# Redesigning a minibinder for a Negativicoccus succinicivorans protein phosphatase

The target was a protein phosphatase from Negativicoccus succinicivorans, possibly a single domain of it.

Target sequence: MKSFGITKRGLVRPTNEDAFRIVLPSLFIVADGMGGHVAGEIASHIAIERVSDYVSGERSELWNEVTLKDAVNQANIAIRERVNNEPDLAGMGTTLLVARVEEDLFFWAHVGDSRIYRYYRGQLTQITVDHSLVTEMVHEGTLTEEQAKFHPSRNVITRSVGTTDTLEVDTGRLTLQPEEMIMMCTDGVYNMVSDAKLRDILITNENAPEACARSIMREVYLGGAKDNATVLVISNT

Starting binder: MKKDKVEVYVKEDGEYKEVDPEDIIKNLGYTLEEINIRGNHYIDKDGNKYLLDESWYKDGVYTLFLRRIK

Computed backbone of the complex, before any changes:
């Protein structure tokens, strides 16, 4: 198992409100914080810290998709408690991706529009479903997927951690093939770099997580780096 | 029981220079954990404030790239 994670502020935003954490041997967390004036970076860091603490506690030996869902719910509680103590942070929230690899089993939990992709033998497939307004419109038949990419509301999310008392968390599990790769990223990546380009980078840099992530980030900056951008790459080797 | 290490770089005159992470963390009584809880803002022993522009994690090491603010 090889991995690499990187986050960058970008060229336009004044601060970086994304966060990530890799907890050895096999826990991977990505968060895209949102909220006015520093609140987004507070939300993303609370979520990462609470998830890390939850899975490191007395239940750490059984990290499946149920445990990951519970960890995301704990992050939701933590952010809402912080707002109760500091009302000026009201409205802050974060997307959250949590993933764990155990041998060949890949478990994940997801809220928001940050994405997990799987890559194997030249095929790149998104495994998460964006919690976004345009994704709902595509499912209802009012937009095509192509129209959704350029829709004026393409950045409107429908679920985030910390913004409501109850939270619907998507989870799943899958079995990784030998040398299969996973890519976890925030919208600052996939809004700047097409899926076709992402796939070409992964083809060129198979089983080299650092080279993949750095090449992806280079393409983000060539595209203008309009938002904070975060990517984690994991290779099953 | 392996602990993650932290390397810290500060941007001066358009270039990053490595600094001792203890000079940024310890002077305010903060641990690395406490800094992560407070987001991407950092302060050194002289009261200079910084924002995190970039970080990466490889082989048990977090590398942080900080930009000074006023």
């Amino acid at each position: 198992m090889k991995s690499f994670g990187i986050t960058k502020r970008g060229l336009v935003r004044p601060t970086n409100e994304d966060a990530f954490r890799i907890v050895l041997p096999s826990l991977f967390i990505v968060a895209d914080g949102m909220g006015g004036h520093v609140a987004g970076e507070i939300a993303s860091h609370i979520a990462i810290e609470r998830v890390s603490d939850y899975v490191s506690g007395e239940r750490s030996e059984l990290w499946n998709e149920v445990t990951l869902k519970d960890a995301v719910n704990q992050a939701n509680i933590a952010i809402r408690e912080r707002v109760n103590n500091e009302p000026d942070l009201a409205g802050m929230g974060t997307t959250l991706l949590v993933a764990r690899v155990e041998e060949d089993l890949f478990f994940w939990a997801h809220v928001g529009d940050s994405r997990i992709y799987r890559y194997y033998r030249g095929q790149l497939t998104q495994i998460t479903v964006d919690h976004s307004l345009v994704t709902e419109m595509v499912h209802e038949g009012t937009l095509t997927e192509e129209q959704a990419k350029f829709h004026p509301s393409r950045n409107v999310i429908t679920r985030s951690v910390g913004t409501t008392d109850t939270l619907e968390v998507d989870t799943g599990r899958l079995t990784l093939q030998p040398e299969e790769m996973i890519m976890m990223c925030t919208d600052g990546v996939y809004n700047m770099v097409s899926d076709a380009k992402l796939r070409d980078i992964l083809i060129t840099n198979e089983n080299a997580p650092e080279a993949c992530a750095r090449s992806i980030m280079r393409e983000v900056y060539l595209g203008g780096a309009k938002d904070n951008a975060t990517v984690l790459v994991i290779s099953n080797t | 029981m392996k602990k993650d290490k932290v390397e810290v770089y500060v941007k001066e005159d358009g270039e990053y220079k490595e600094v001792d992470p203890e000079d940024i963390i310890k002077n305010l009584g903060y641990t690395l954990e406490e800094i992560n809880i407070r987001g991407n803002h950092y302060i050194d022993k002289d009261g200079n404030k910084y924002l995190l522009d970039e970080s990466w994690y490889k082989d048990g090491v977090y590398t942080l790239f900080l930009r000074r603010i006023k």

All structures and effects on binding described here came from prediction, not from laboratory tests.

## Mutant 1

The binder changes were N to Q at position 36 and Y to N at position 57. N36 had rested against target H45, while Y57 paired its backbone with target G5 and packed on F20, I22 and L24.

What this mutant did to predicted binding, relative to the starting design, was reduce it. No reliable placement emerged, perhaps because a small amide covers that hydrophobic patch poorly.

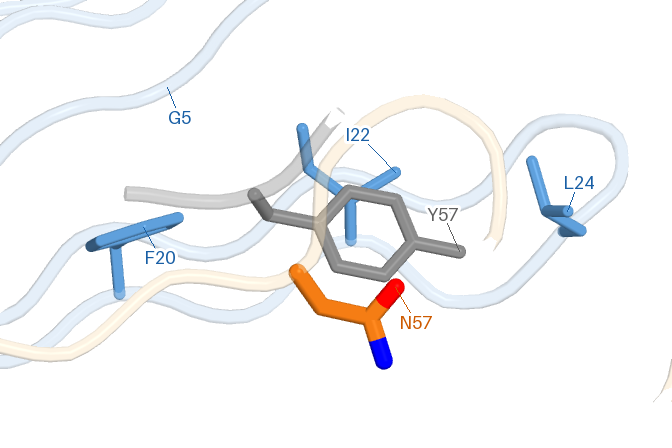
Y to N at position 57, overlaid on the earlier pose near target G5, F20, I22 and L24, with the old side chain gray, the new one orange and target residues blue. Only one of the repeated predictions is pictured each time, with dashes for its possible hydrogen bonds; the description keeps to bonds found in a majority of the models.

## Mutant 2

Here the binder took E to D at position 54, which had a salt bridge to target K8, and Y to Q at position 57, on the hydrophobic patch.

If tested, this mutant would be expected to finish far behind the starting design. Its pose was uncertain, and trading a ring for an amide was again a plausible cause.

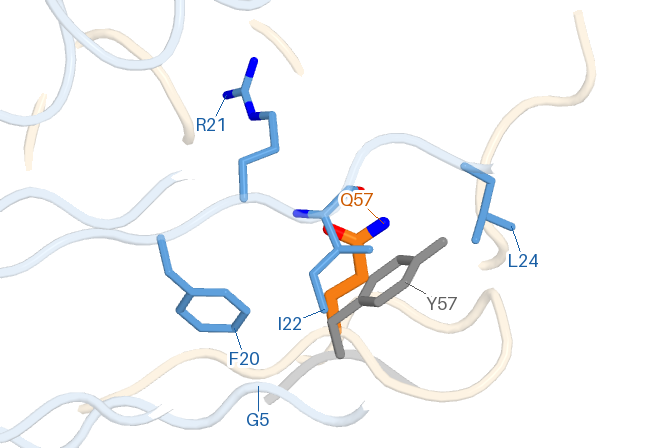
Y to Q at position 57, overlaid on the earlier pose near target F20, I22 and L24.

## Mutant 3

This mutant combined N to K at position 40 with D to F at position 53. Binder N40 had hydrogen-bonded to target N16, E41 and H45. Binder D53 had backbone pairing and a salt bridge with target R9.

The result was a far looser predicted binder than the starting design, with no dependable pose. Phenylalanine cannot form a salt bridge, and lysine may have been too long for asparagine's bonds.

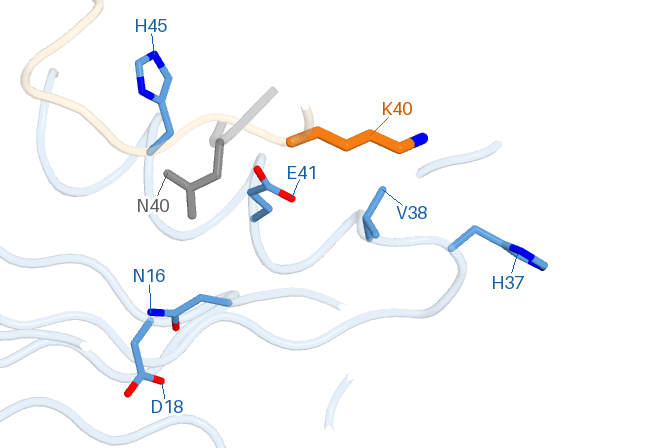
N to K at position 40, with target N16, E41 and H45.

## Mutant 4

The changes were L to F at position 51, which had leaned on target T15, and Y to R at position 57, over target F20, I22 and L24.

The predicted effect on binding was unfavorable. The binder docked differently, with R57 pairing its backbone to target T171 and F51 grazing target L105 and T175. A charged side chain probably suited the original hydrophobic patch badly.

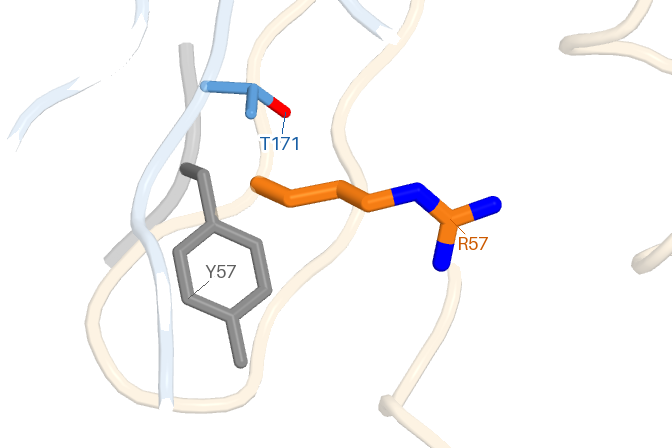
Y to R at position 57 beside target T171, with the old binder overlaid on the new pose.

## Mutant 5

The binder received D to F at position 53, W to Y at position 56 and Y to F at position 62. D53 had engaged target R9, and W56 had covered target F4, I6 and R214. Y62 had packed on target F20 and hydrogen-bonded to the I22 backbone.

Interaction with the target was predicted to be strongly disfavored, and the pose was unresolved. Losing both the carboxylate at 53 and the hydroxyl at 62 could account for that.

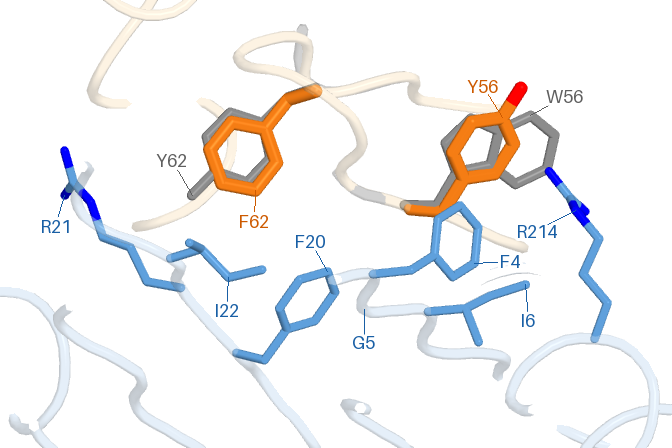
W to Y at position 56 and Y to F at position 62, with target F4, I6, F20, I22 and R214.

## Mutant 6

Next came G to Y at position 39, which had only brushed target E41 and H45, and D to E at position 53, the partner of target R9.

Applied to the starting design, these changes heavily disfavored modelled binding, leaving no trustworthy pose. The charge was preserved, so glutamate's extra length or a bulky ring replacing a flexible loop glycine may have been responsible.

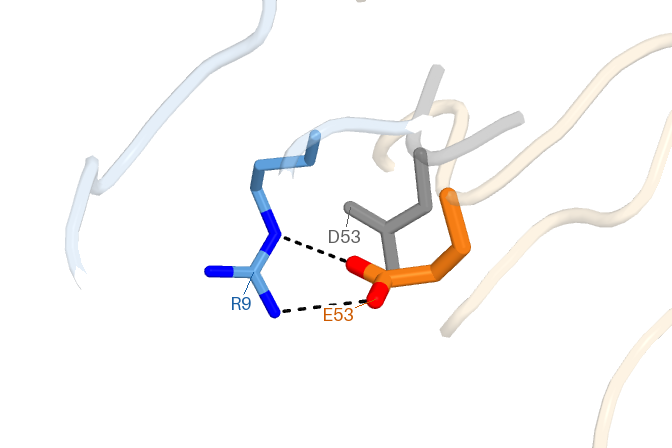
D to E at position 53, with target R9.

## Mutant 7

This mutant carried S to A at position 55, whose backbone had paired with target T7, and W to Y at position 56, which had lain against target F4, I6 and R214.

Together they greatly improved predicted binding, and this became the best design so far. Both residues kept their contacts, while binder E54 gained packing on target I6 and binder D53 lost packing on target R9. Those small shifts did not explain the gain, and neither change could be credited alone.

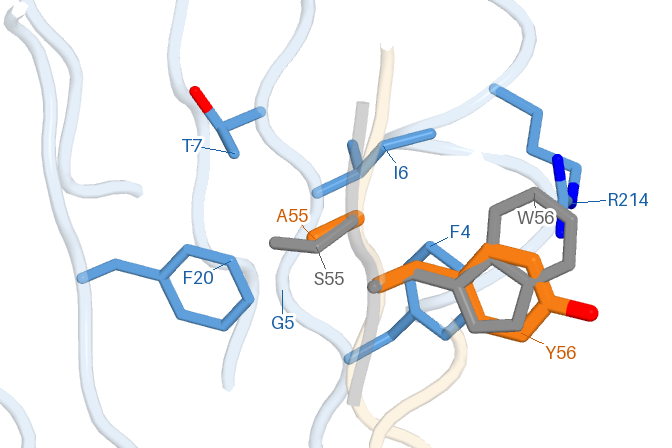
S to A at position 55 and W to Y at position 56, with target F4, I6, T7 and R214.

## Mutant 8

The changes were L to E at position 28, I to R at position 35, H to R at position 41 and Y to F at position 57. Binder L28 and I35 had no lasting target contacts. Binder H41 had hydrogen-bonded to target E41, and Y57 occupied the hydrophobic patch.

In a test, this mutant should come out ahead of mutant 7, according to the prediction, so all four changes were kept. Binder R41 formed a salt bridge with target E41 and packed on V38, a plausible source of the gain. F57 retained tyrosine's contacts without the hydroxyl, E28 grazed target R82, and R35 found no steady partner.

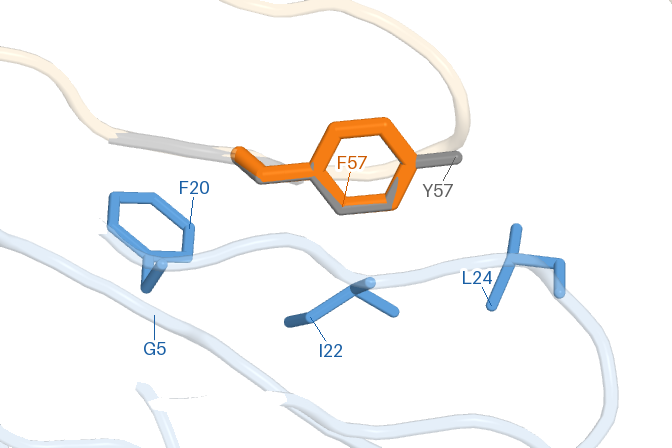
Y to F at position 57, with target G5, F20, I22 and L24.

## Mutant 9

The binder took N to P at position 36, by then hydrogen-bonded to target R21, and F to Y at position 57, on target F20, I22 and L24.

This gave a much looser predicted binder than the best design so far, with no convincing placement. Tyrosine had fitted earlier designs, so the likelier culprit was proline, which restricts the loop and lacks asparagine's amide.

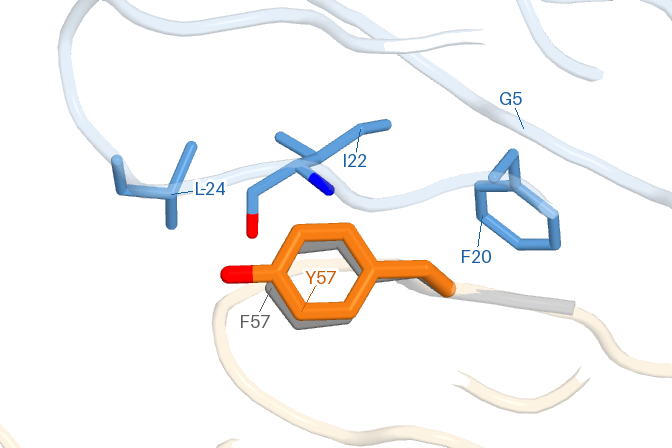
F to Y at position 57, overlaid on the earlier pose near target F20, I22 and L24.

## Mutant 10

The changes were N to Y at position 36, R to F at position 41, E to W at position 54 and G to F at position 60. The old residues had, respectively, hydrogen-bonded to target R21, salt-bridged target E41, salt-bridged target K8 and skimmed target L24.

The computed verdict on binding was strongly unfavorable, and the pose was in doubt. The rings probably could not compensate for the lost charge pairs.

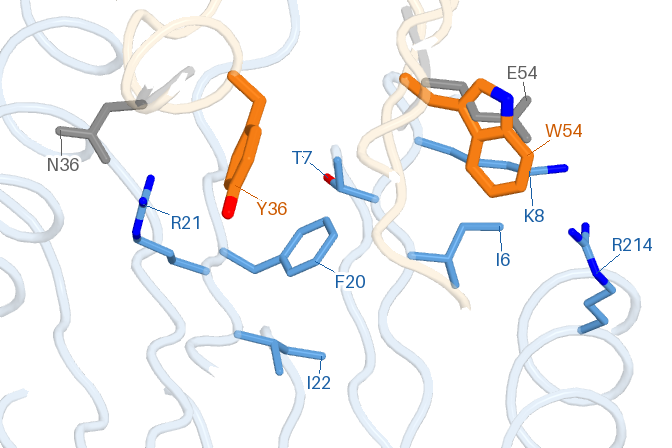
E to W at position 54 and N to Y at position 36, overlaid on the earlier pose near target K8 and R21.

## Mutant 11

This mutant paired R to E at position 35, which had no steady partner, with R to L at position 41, which had contacted target V38 and E41.

The interaction was predicted to be sharply disfavored. Neither new residue held onto the target, and the binder shifted, losing its N40 bond to target N16 and its L51 packing on target T15. Without the salt bridge, the loop may have slipped.

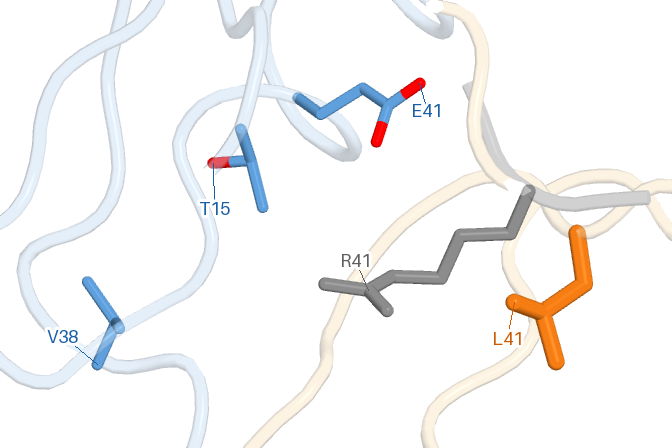
R to L at position 41, with target T15, V38 and E41.

## Mutant 12

The binder received R to Q at position 35, D to Q at position 53 and E to K at position 54. R35 had no regular contact, while D53 and E54 had salt-bridged target R9 and K8.

Applied to the best design so far, these changes strongly disfavored predicted binding. No credible pose remained, probably because both acids were gone and a lysine now faced a positive stretch of the target.

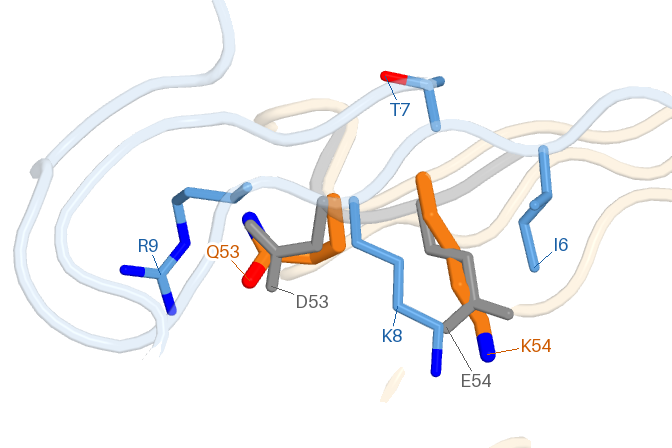
D to Q at position 53 and E to K at position 54, overlaid on the earlier pose near target K8 and R9.

## Mutant 13

The changes were M to T at position 1, N to T at position 36 and E to D at position 54. Binder M1 had grazed target V23, N36 had bonded to target R21, and E54 had paired with target K8.

Their effect was to reduce predicted binding relative to the best design so far. Neither threonine made lasting contact, whereas D54 kept the salt bridge and added a hydrogen bond to the target R9 backbone. The lost R21 contact therefore seemed the likelier cost.

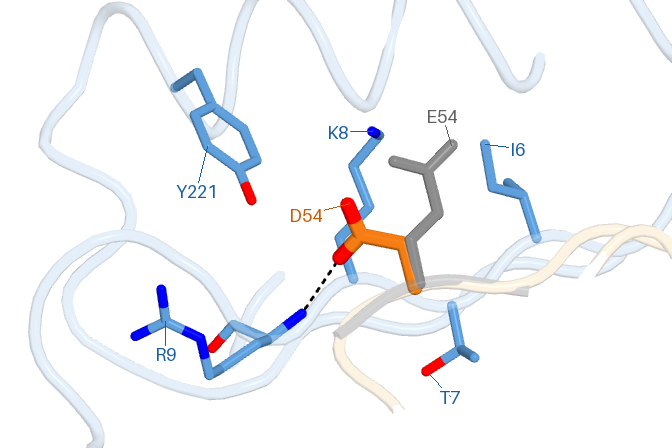
E to D at position 54, with target K8 and R9.

## Mutant 14

Here the binder took R to N at position 41, the partner of target E41, and L to M at position 51, which had rested on target T15.

This mutant would be expected to trail the best design so far in a test. The pose shifted, with binder N41 just reaching target E41, M51 settling on target R9, and K26 bonding to target H45. The new contacts apparently did not offset losing the salt bridge and binder N40's bond to target N16.

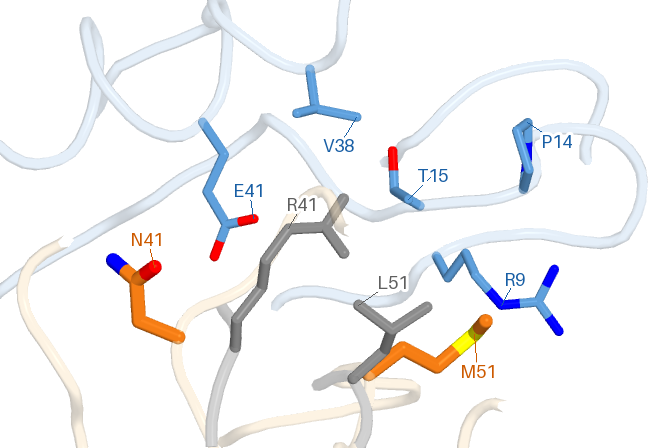
L to M at position 51 and R to N at position 41, with target R9, T15 and E41.

## Mutant 15

This mutant combined I to T at position 37, which had lightly touched target R21 and H45, with R to Y at position 41, beside target V38 and E41.

It was modelled as a far looser binder than the best design so far and could not be placed reliably. Removing the positive charge opposite target E41 was again the main suspect.

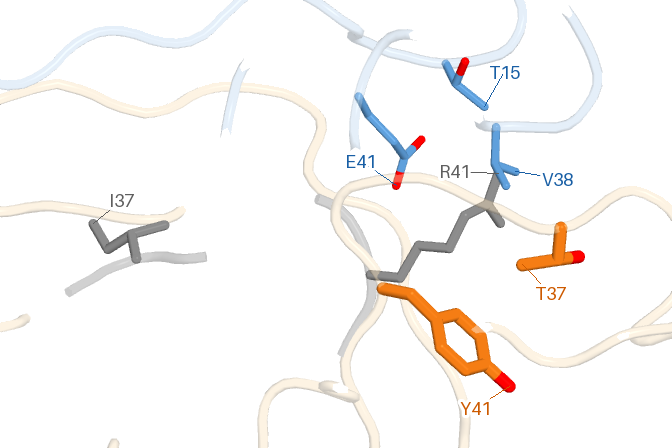
I to T at position 37 and R to Y at position 41, overlaid on the earlier pose near target V38 and E41.

## Mutant 16

The changes were I to V at position 25, Y to E at position 30 and R to W at position 38. Binder I25 and Y30 had no steady target contacts, while R38 had a salt bridge to target E49.

The predicted effect on binding was favorable, and all three were kept. W38 packed on target T7, A19, F20 and H45 and hydrogen-bonded to the F20 backbone, while V25 and E30 made no lasting contact. Binder E34 gained a backbone bond to target R21. Burying the large indole plausibly outweighed the losses, which included the binder's contacts with target N16 from N40 and T15 from L51, and even R41's salt bridge.

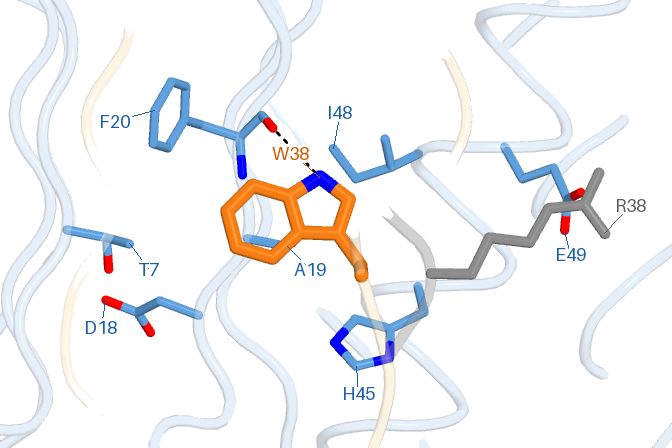
R to W at position 38, with target T7, A19, F20, H45 and E49.

## What the predictions favored

The best design overall was mutant 16, which included the changes from mutants 7 and 8. It had a confidently modelled interface and far better predicted binding than the start.

Final binder: MKKDKVEVYVKEDGEYKEVDPEDIVKNEGETLEERNIWGNRYIDKDGNKYLLDEAYFKDGVYTLFLRRIK

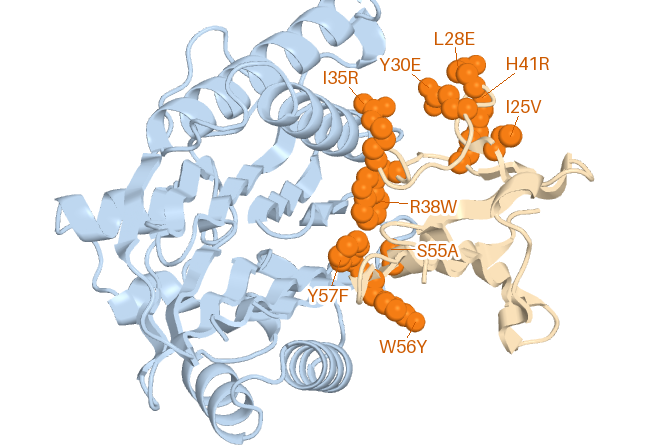
The final complex, with the target pale blue, the binder pale orange and the changed side chains as orange spheres.

The predictions favored a binder strand whose positions 53, 55 and 57 paired through the backbone with target R9, T7 and G5. Its side chains matched the surface beside them: aspartate at 53 for target R9, an acid at 54 for K8, tyrosine at 56 over F4 and I6, phenylalanine at 57 over F20, I22 and L24, and lysine at 58 for E210. Alanine sufficed at 55, and binder Y62 added packing on target F20 and a bond to the I22 backbone.

In the binder's loop, the predictions favored tryptophan at 38 against target A19, F20 and H45, while binder R35 ended up salt-bridged to target D53. Arginine at 41 looked useful opposite target E41, at least until W38 arrived.

Every mutant that put an amide or a charge at 57, or replaced D53, N36 or R41, was predicted to bind worse. Those are the changes to avoid, though each came alongside others, so the blame remained an inference.